# Mutants of a minibinder against ribosomal protein eL20

The starting design was a 67-residue minibinder with helical structure and three β-strands, and it could not be placed on its target with any confidence. That target was the large ribosomal subunit protein eL20 of Saccharolobus solfataricus. Every structure and binding outcome described here was computed rather than measured.

Target sequence: MSGIKFYLVKGTALFGESHYPEKRKFVKIVRALNEKQAIEYVYSHFGSKNKIKRYNIKIEQISEIKEEEIPDRRIRELAKVDKIIM

Starting binder sequence: PPIALIVVRAVEEADGDRELAARYIREELGPGVELREARLEDHPDGSYTATADLLIDGEDWMIIIED

Co-folded model of the target and the binder:
């Protein structure tokens, strides 16, 4: 890989700050040049998608993972599932 | 192994069968696992963001994968 790496970022984020605050654990896998960029992507994701302020996001663990551990296109099939009955 | 990779492996083993993938996820993570919501966002450059909201042994988890 030409300097692009994959990072697994684990932490907690506070959802529903304005009415029903709830801490939720998260794991994000992202392509980034370094850990700093990977963390910025996590902040941007939660800020953009869930309007969660940076101070409500705690980064607990970050590690580099190998590209061969990253899912192929089949992960899109799982994302189309609305609900799994277990 | 990270939860996100376990989910991915289950989907790959199921070869695109959503119900089978759900069964494999339960087998790998235990009977206390429920997939509450899954979202897919395609990006203009051909990449995507996949998000899964899971309940695992009473704990809420959000797994986010971008490629």
């Amino acid at each position: 890989m030409s300097g692009i790496k994959f990072y697994l970022v684990k932490g907690t984020a506070l959802f529903g700050e304005s009415h029903y605050p709830e801490k939720r654990k998260f794991v994000k896998i992202v392509r980034a040049l370094n850990e700093k960029q990977a963390i910025e992507y996590v902040y941007s994701h939660f800020g953009s998608k869930n309007k969660i302020k940076r101070y409500n996001i705690k980064i607990e663990q970050i590690s580099e993972i190998k590209e061969e551990e990253i899912p192929d296109r089949r992960i899109r099939e799982l994302a189309k599932v609305d609900k799994i009955i277990m | 192994p990270p939860i996100a990779l376990i989910v991915v492996r289950a989907v790959e083993e199921a070869d695109g069968d959503r119900e089978l993938a759900a069964r494999y996820i339960r087998e790998e993570l235990g009977p206390g696992v429920e997939l509450r919501e899954a979202r897919l966002e395609d990006h203009p450059d051909g990449s995507y963001t996949a998000t899964a909201d899971l309940l695992i042994d009473g704990e809420d988890w959000m797994i986010i994968i971008e490629d």

(1) The first mutant carried histidine in place of Trp61 and aspartate in place of Met62, both in the binder's third strand. Neither original residue had contacts that could be trusted. Predicted affinity diminished relative to the starting design, which was kept. The mutant had no reliable placement either. Loss of hydrophobic surface may have been the cost, but the two mutations were not separated.

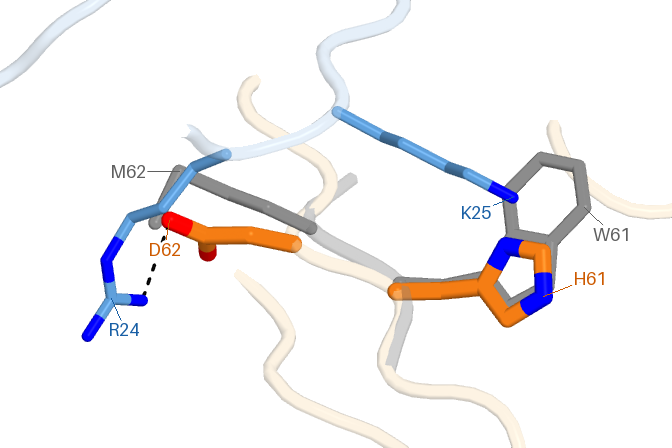
Histidine in place of Trp61 and aspartate in place of Met62 near target Arg24 and Lys25, with the old binder overlaid on the new pose, old side chains in gray, new ones in orange and target residues in blue. Dashes in these pictures mark polar contacts in a single prediction; only those that persist from model to model count as bonds in the text.

(2) The binder's first strand received tryptophan in place of Leu35 and tyrosine in place of Glu41, two residues with no established partners. The computed outcome was a decline in binding. The pose remained uncertain, so no contact explained the result.

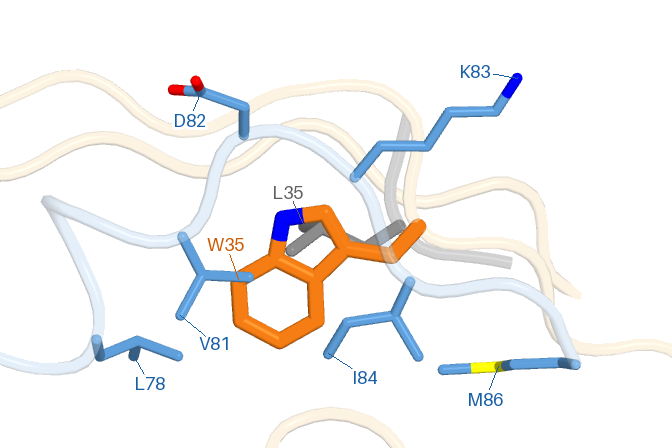
Tryptophan in place of Leu35, with target Leu78, Val81, Asp82, Lys83, Ile84 and Met86.

(3) Phenylalanine was put in place of Met62, whose contacts from the third strand were still undefined. This made for a worse predicted binder, again with no dependable pose. Since phenylalanine is also hydrophobic, the shape or flexibility of methionine may have mattered.

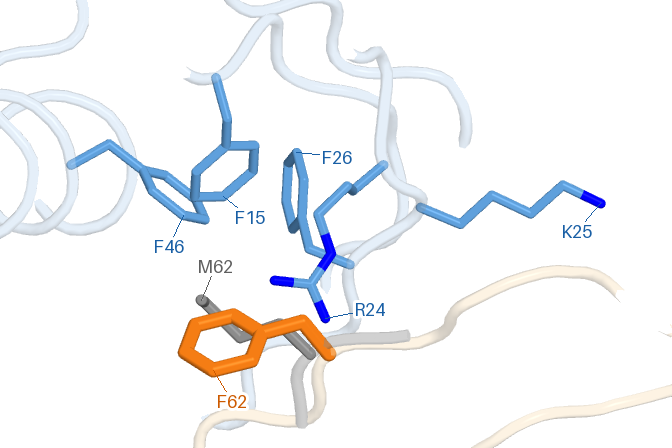
Phenylalanine in place of Met62, with target Phe15, Arg24, Lys25, Phe26 and Phe46.

(4) The next mutant had glutamine in place of Glu59, a third-strand residue with no assignable partner. Modelled binding moved neither up nor down. The glutamine lay against target Lys25, but removing the charge brought no evident advantage, and glutamate stayed.

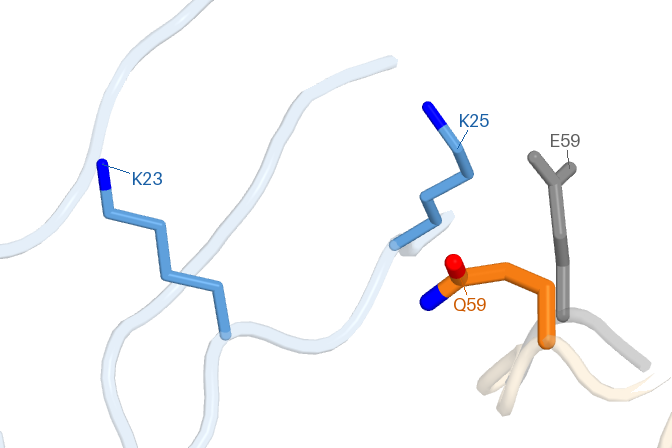
Glutamine in place of Glu59, with target Lys23 and Lys25.

(5) Methionine was tried in place of Val8, in the binder's first helix, whose position on the target was unknown. The computed outcome was flat. The longer side chain did not settle the pose and was not kept.

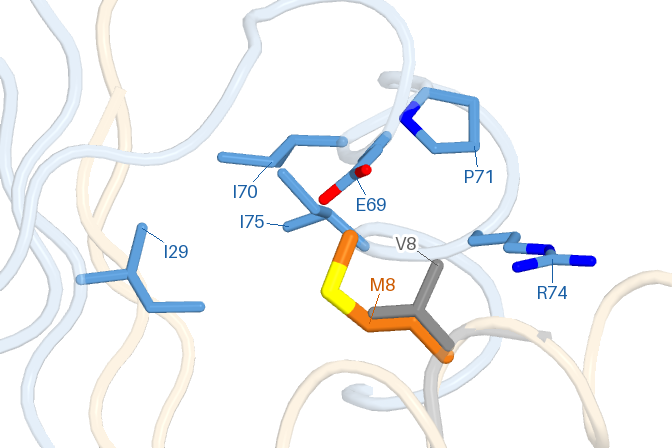
Methionine in place of Val8, with target Ile29, Glu69, Ile70, Pro71, Arg74 and Ile75.

(6) Tryptophan in place of Asp42 put a large aromatic ring at a first-strand site of undetermined contacts. The mutation was predicted to be neutral for binding. Placement stayed ambiguous, and aspartate remained.

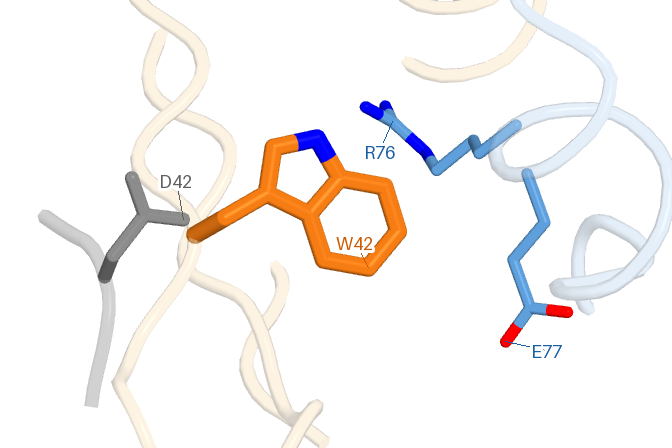
Tryptophan in place of Asp42 near target Arg76 and Glu77, with the old binder overlaid on the new pose.

(7) Alanine in place of Val8 shortened the helical side chain, which still had no known partner. Predicted affinity was retained, with no convincing pose. Neither a longer nor a shorter residue had made a difference here, and the starting design remained the best design so far.

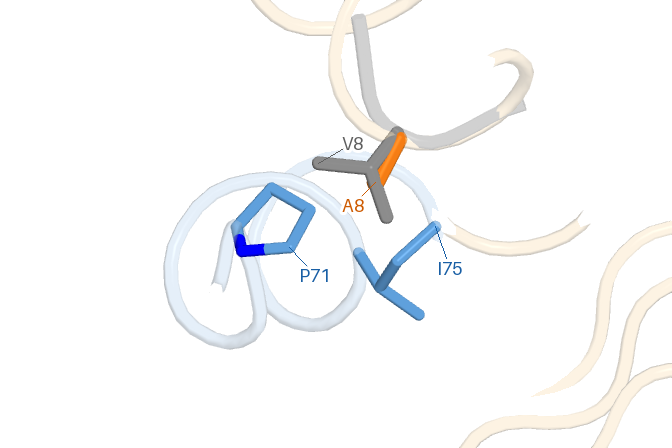
Alanine in place of Val8, with target Pro71 and Ile75.

(8) The binder's second strand received proline in place of Gly46, for which no contact could be assigned. The computed outcome was essentially no change. Proline restricts the backbone far more than glycine does, but the binder's position stayed unresolved and the mutation was dropped.

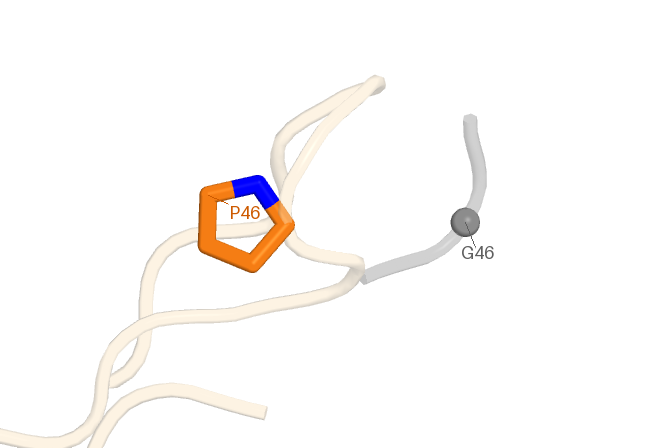
Proline in place of Gly46, with the old binder overlaid on the new pose and no target residue near enough to draw.

(9) Two mutations were made together in the third strand, threonine in place of Ile64 and asparagine in place of the terminal Asp67. Neither old residue had defined contacts. The pair made for a far better predicted binder, which became the best design so far. The backbone of Thr64 hydrogen-bonded to the backbones of target Val27 and Ile29, as neighboring strands do in a sheet. Asn67 rested against target Phe6 and hydrogen-bonded to the backbone of Pro71. Strand pairing does not require a threonine side chain, so removing a charge beside a hydrophobic patch was a plausible cause, though this mutant alone could not assign the credit.

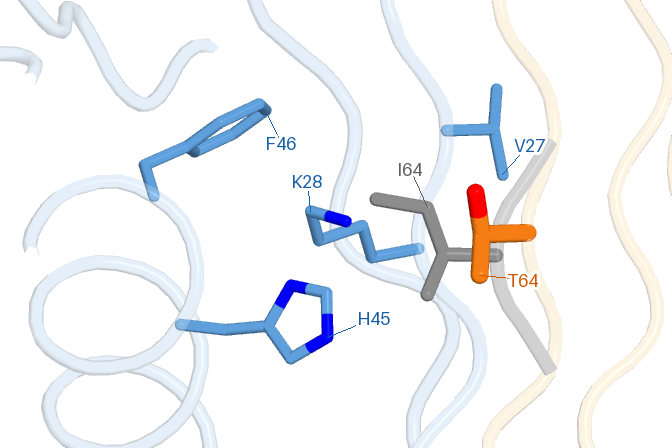
Threonine in place of Ile64, with target Val27, Lys28, His45 and Phe46.

(10) Histidine was put in place of Glu66, a third-strand residue that paired with the backbone of target Ile29, touched Val30 and hydrogen-bonded to His45. Modelled binding moved downward, and glutamate was kept. The histidine preserved the pairing and formed hydrogen bonds to target Lys28 and Tyr41, but not to His45. Farther away, binder Arg9 lost its salt bridge with target Glu69, and binder Glu12 lost packing against target Pro71 and Arg73. These losses may have outweighed the new bonds.

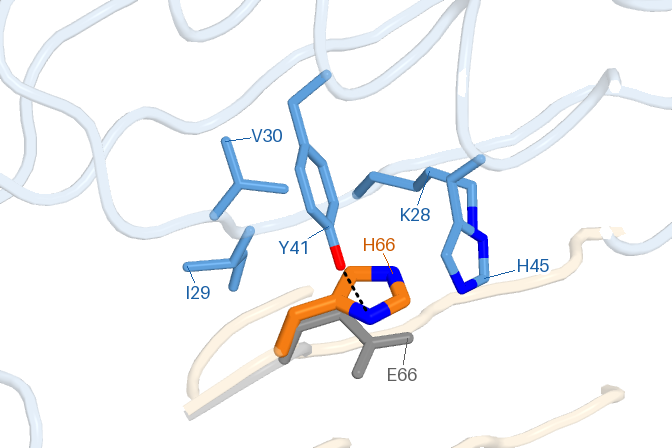
Histidine in place of Glu66, with target Lys28, Ile29, Val30, Tyr41 and His45.

(11) Leucine was tried in place of Ile65, which reached from the third strand to target Ile29 and Ile70. Against the best design so far, the computed outcome was flat, and isoleucine stayed. Leucine held both contacts and added target Pro71, while the first helix gained some contacts and lost others. This hydrophobic patch appeared to accept either isomer.

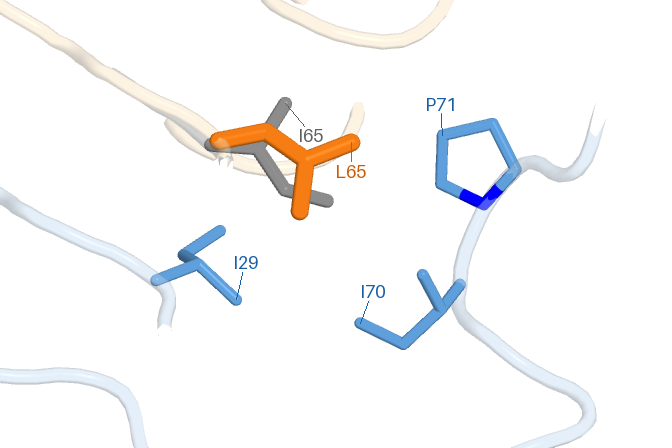
Leucine in place of Ile65, with target Ile29, Ile70 and Pro71.

(12) Proline in place of Asp60 altered a third-strand residue that sat close to the like charge of target Glu22. The mutation was predicted to be neutral and was not carried forward. Proline lay against target Arg24 and made a backbone hydrogen bond with Lys25, but binder Met62 lost contact with target Phe46. Relief of repulsion may have been offset by poorer packing nearby.

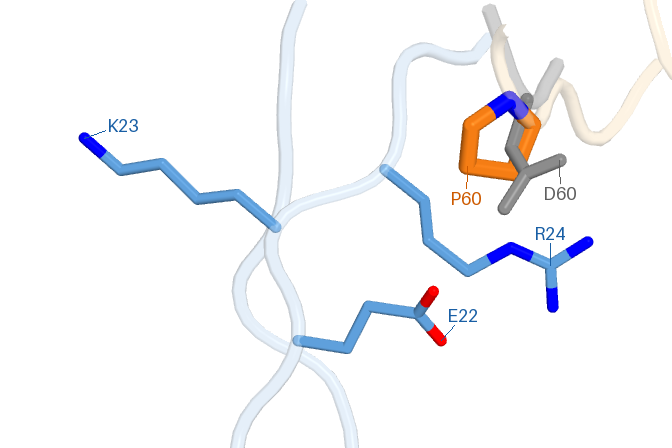
Proline in place of Asp60, with target Glu22, Lys23 and Arg24.

(13) Valine was put in place of Glu12 in the first helix. The glutamate had touched target Pro71 and Arg73, with a backbone hydrogen bond to Arg73 and salt bridges to Arg73 and Arg76. Predicted affinity improved slightly, making this the best design so far. Valine sat against target Pro71, and binder Leu5 reached target Ile29. Binder Arg9 lost its salt bridge with target Glu69, and binder Tyr48 its packing against Pro71. Exposed salt bridges often contribute little, so a compact nonpolar contact may have been marginally more useful.

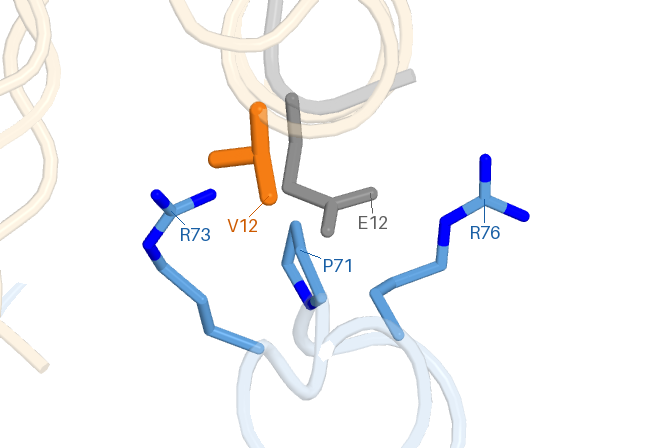
Valine in place of Glu12, with target Pro71, Arg73 and Arg76.

(14) The end of the third strand received alanine in place of Asn67, which had contacted target Phe6 and Ile70 and hydrogen-bonded to the backbone of Pro71. The computed outcome was an improvement, and the mutant became the best design so far. Alanine only grazed target Phe6, Arg31 and Ile70, while binder Glu66 gained a hydrogen bond to target Tyr41. A small nonpolar residue may have avoided the cost of stripping water from a polar group, or let its neighbor settle better.

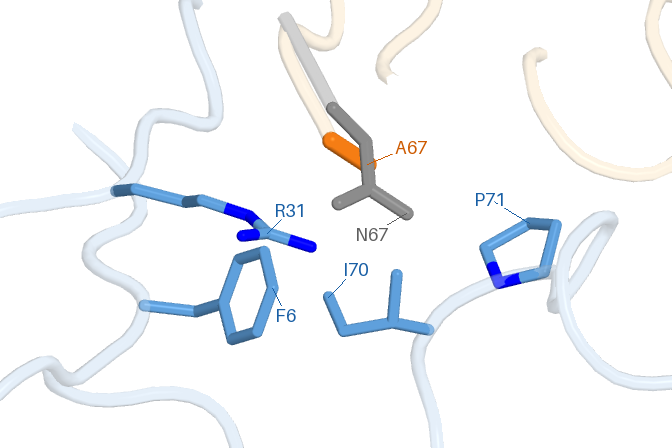
Alanine in place of Asn67, with target Phe6, Arg31, Ile70 and Pro71.

(15) Phenylalanine in place of Ile65 enlarged the side chain facing target Ile29 and Ile70. It made for a worse predicted binder and was set aside. The ring kept both contacts and also reached target Phe6 and Pro71. However, binder Arg9 lost its packing against Pro71, binder Tyr48 its hydrogen bond to that residue, and binder Asp60 its salt bridge with target Arg24. Although new salt bridges formed to target Arg74, the extra bulk probably shifted the binder into a poorer fit.

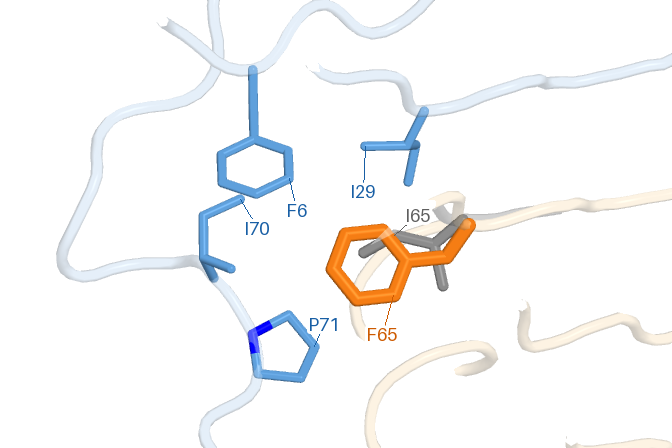
Phenylalanine in place of Ile65, with target Phe6, Ile29, Ile70 and Pro71.

(16) Isoleucine in place of Thr64 restored the starting residue at the site that paired with target Val27 and Ile29. Modelled binding moved neither up nor down, and threonine stayed. Isoleucine kept the backbone bonds and added contact with target His45 and Phe46, while several polar contacts elsewhere were exchanged. This suggested that the large gain in mutant 9 owed more to replacing Asp67, although the background had changed since then.

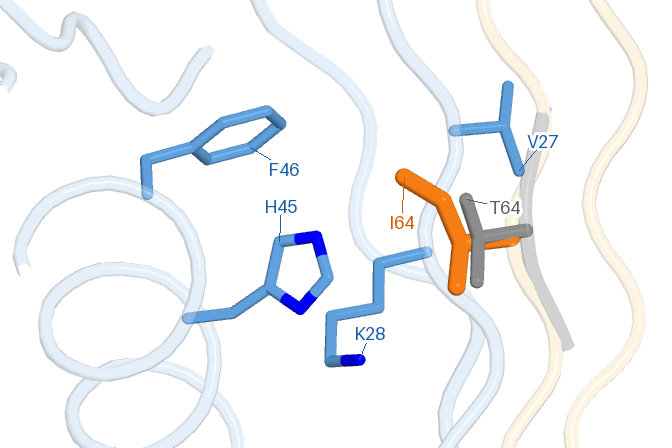
Isoleucine in place of Thr64, with target Val27, Lys28, His45 and Phe46.

(17) Tyrosine was tried in place of Glu66, which now paired with target Ile29, touched Val30 and hydrogen-bonded to Tyr41 and His45. The computed outcome was flat, and glutamate remained. Tyrosine kept the pairing, lay against target Lys28, Val30 and His45, and hydrogen-bonded to Lys28. A negative charge therefore seemed dispensable here. The local contacts did not clearly explain why tyrosine was tolerated when histidine had not been.

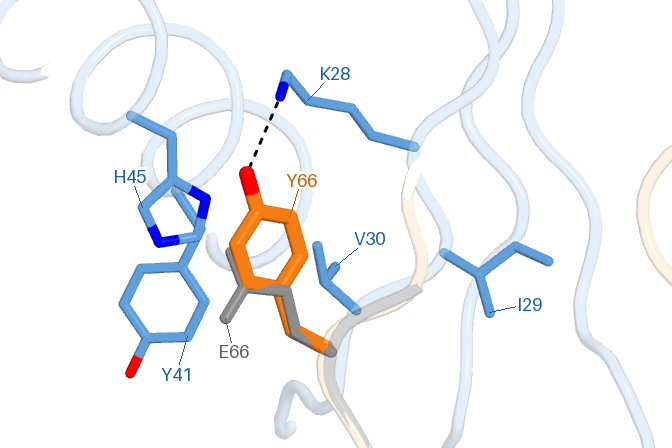
Tyrosine in place of Glu66, with target Lys28, Ile29, Val30, Tyr41 and His45.

(18) Tyrosine in place of Glu13 changed a first-helix residue that had no consistent contact with the target. The mutation was predicted to be slightly detrimental and was not kept. The ring reached target Ile75, but binder Val12 and Asp15 left target Arg73 for Arg76 and Lys80, respectively, and binder Arg9 lost its hydrogen bond to the backbone of target Glu69. The new contact may have drawn the helix away from a better position.

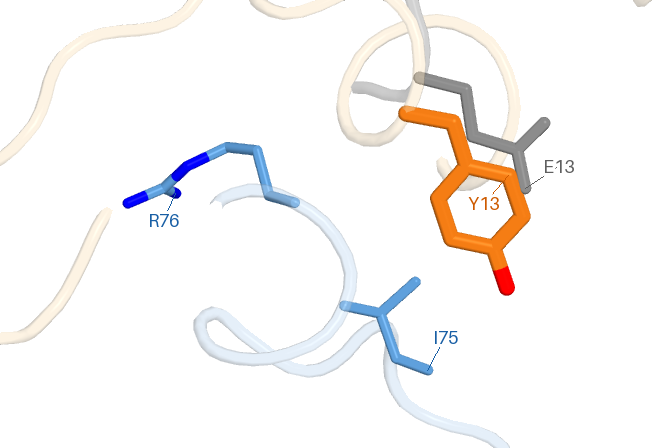
Tyrosine in place of Glu13, with target Ile75 and Arg76.

The best design overall was mutant 14, with valine in place of Glu12, threonine in place of Ile64 and alanine in place of Asp67. It was predicted to bind far better than the starting design, and its interface was modelled with confidence.

Final binder sequence: PPIALIVVRAVVEADGDRELAARYIREELGPGVELREARLEDHPDGSYTATADLLIDGEDWMITIEA

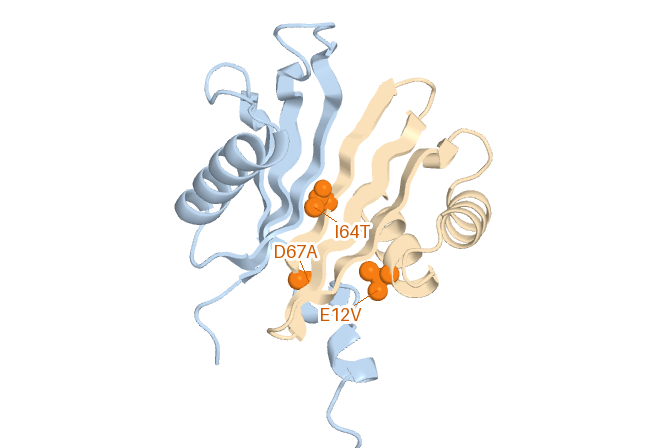
The final complex, with the target in pale blue, the binder in pale orange and the side chains that differ from the start as orange spheres.

The predictions favored a binder that extended the target's sheet, with the backbones of binder residues 60, 62, 64 and 66 pairing with target Lys25, Val27 and Ile29. Hydrophobic side chains flanked this seam. Binder Trp61 lay against target Lys10, Lys25, Phe26 and Val27, binder Met62 against target Phe15 and Phe46, and binder Ile63 against target Val27. Position 65 suited a medium aliphatic residue, isoleucine or leucine, and position 67 did best with small, uncharged alanine. Position 64 accepted threonine or isoleucine, and position 66 glutamate or tyrosine.

Beside the sheet, binder Leu5 met target Ile29, Ile65 and Glu69, and the predictions slightly preferred valine to glutamate at position 12, next to target Pro71. Acidic binder residues lined the rim, with Asp15 and Asp42 bridging to target Arg73, Glu59 to target Lys25 and Asp60 to target Arg24, though no mutant showed these charges to be essential. The predictions argued against a polar or acidic residue at 67, phenylalanine at 62 or 65, histidine at 66 and, mildly, tyrosine at 13, as well as the paired mutations tried at 61 and 62 and at 35 and 41. On this surface, they did not reward side chains that added local contacts while disturbing the fit around target Pro71 and Arg73.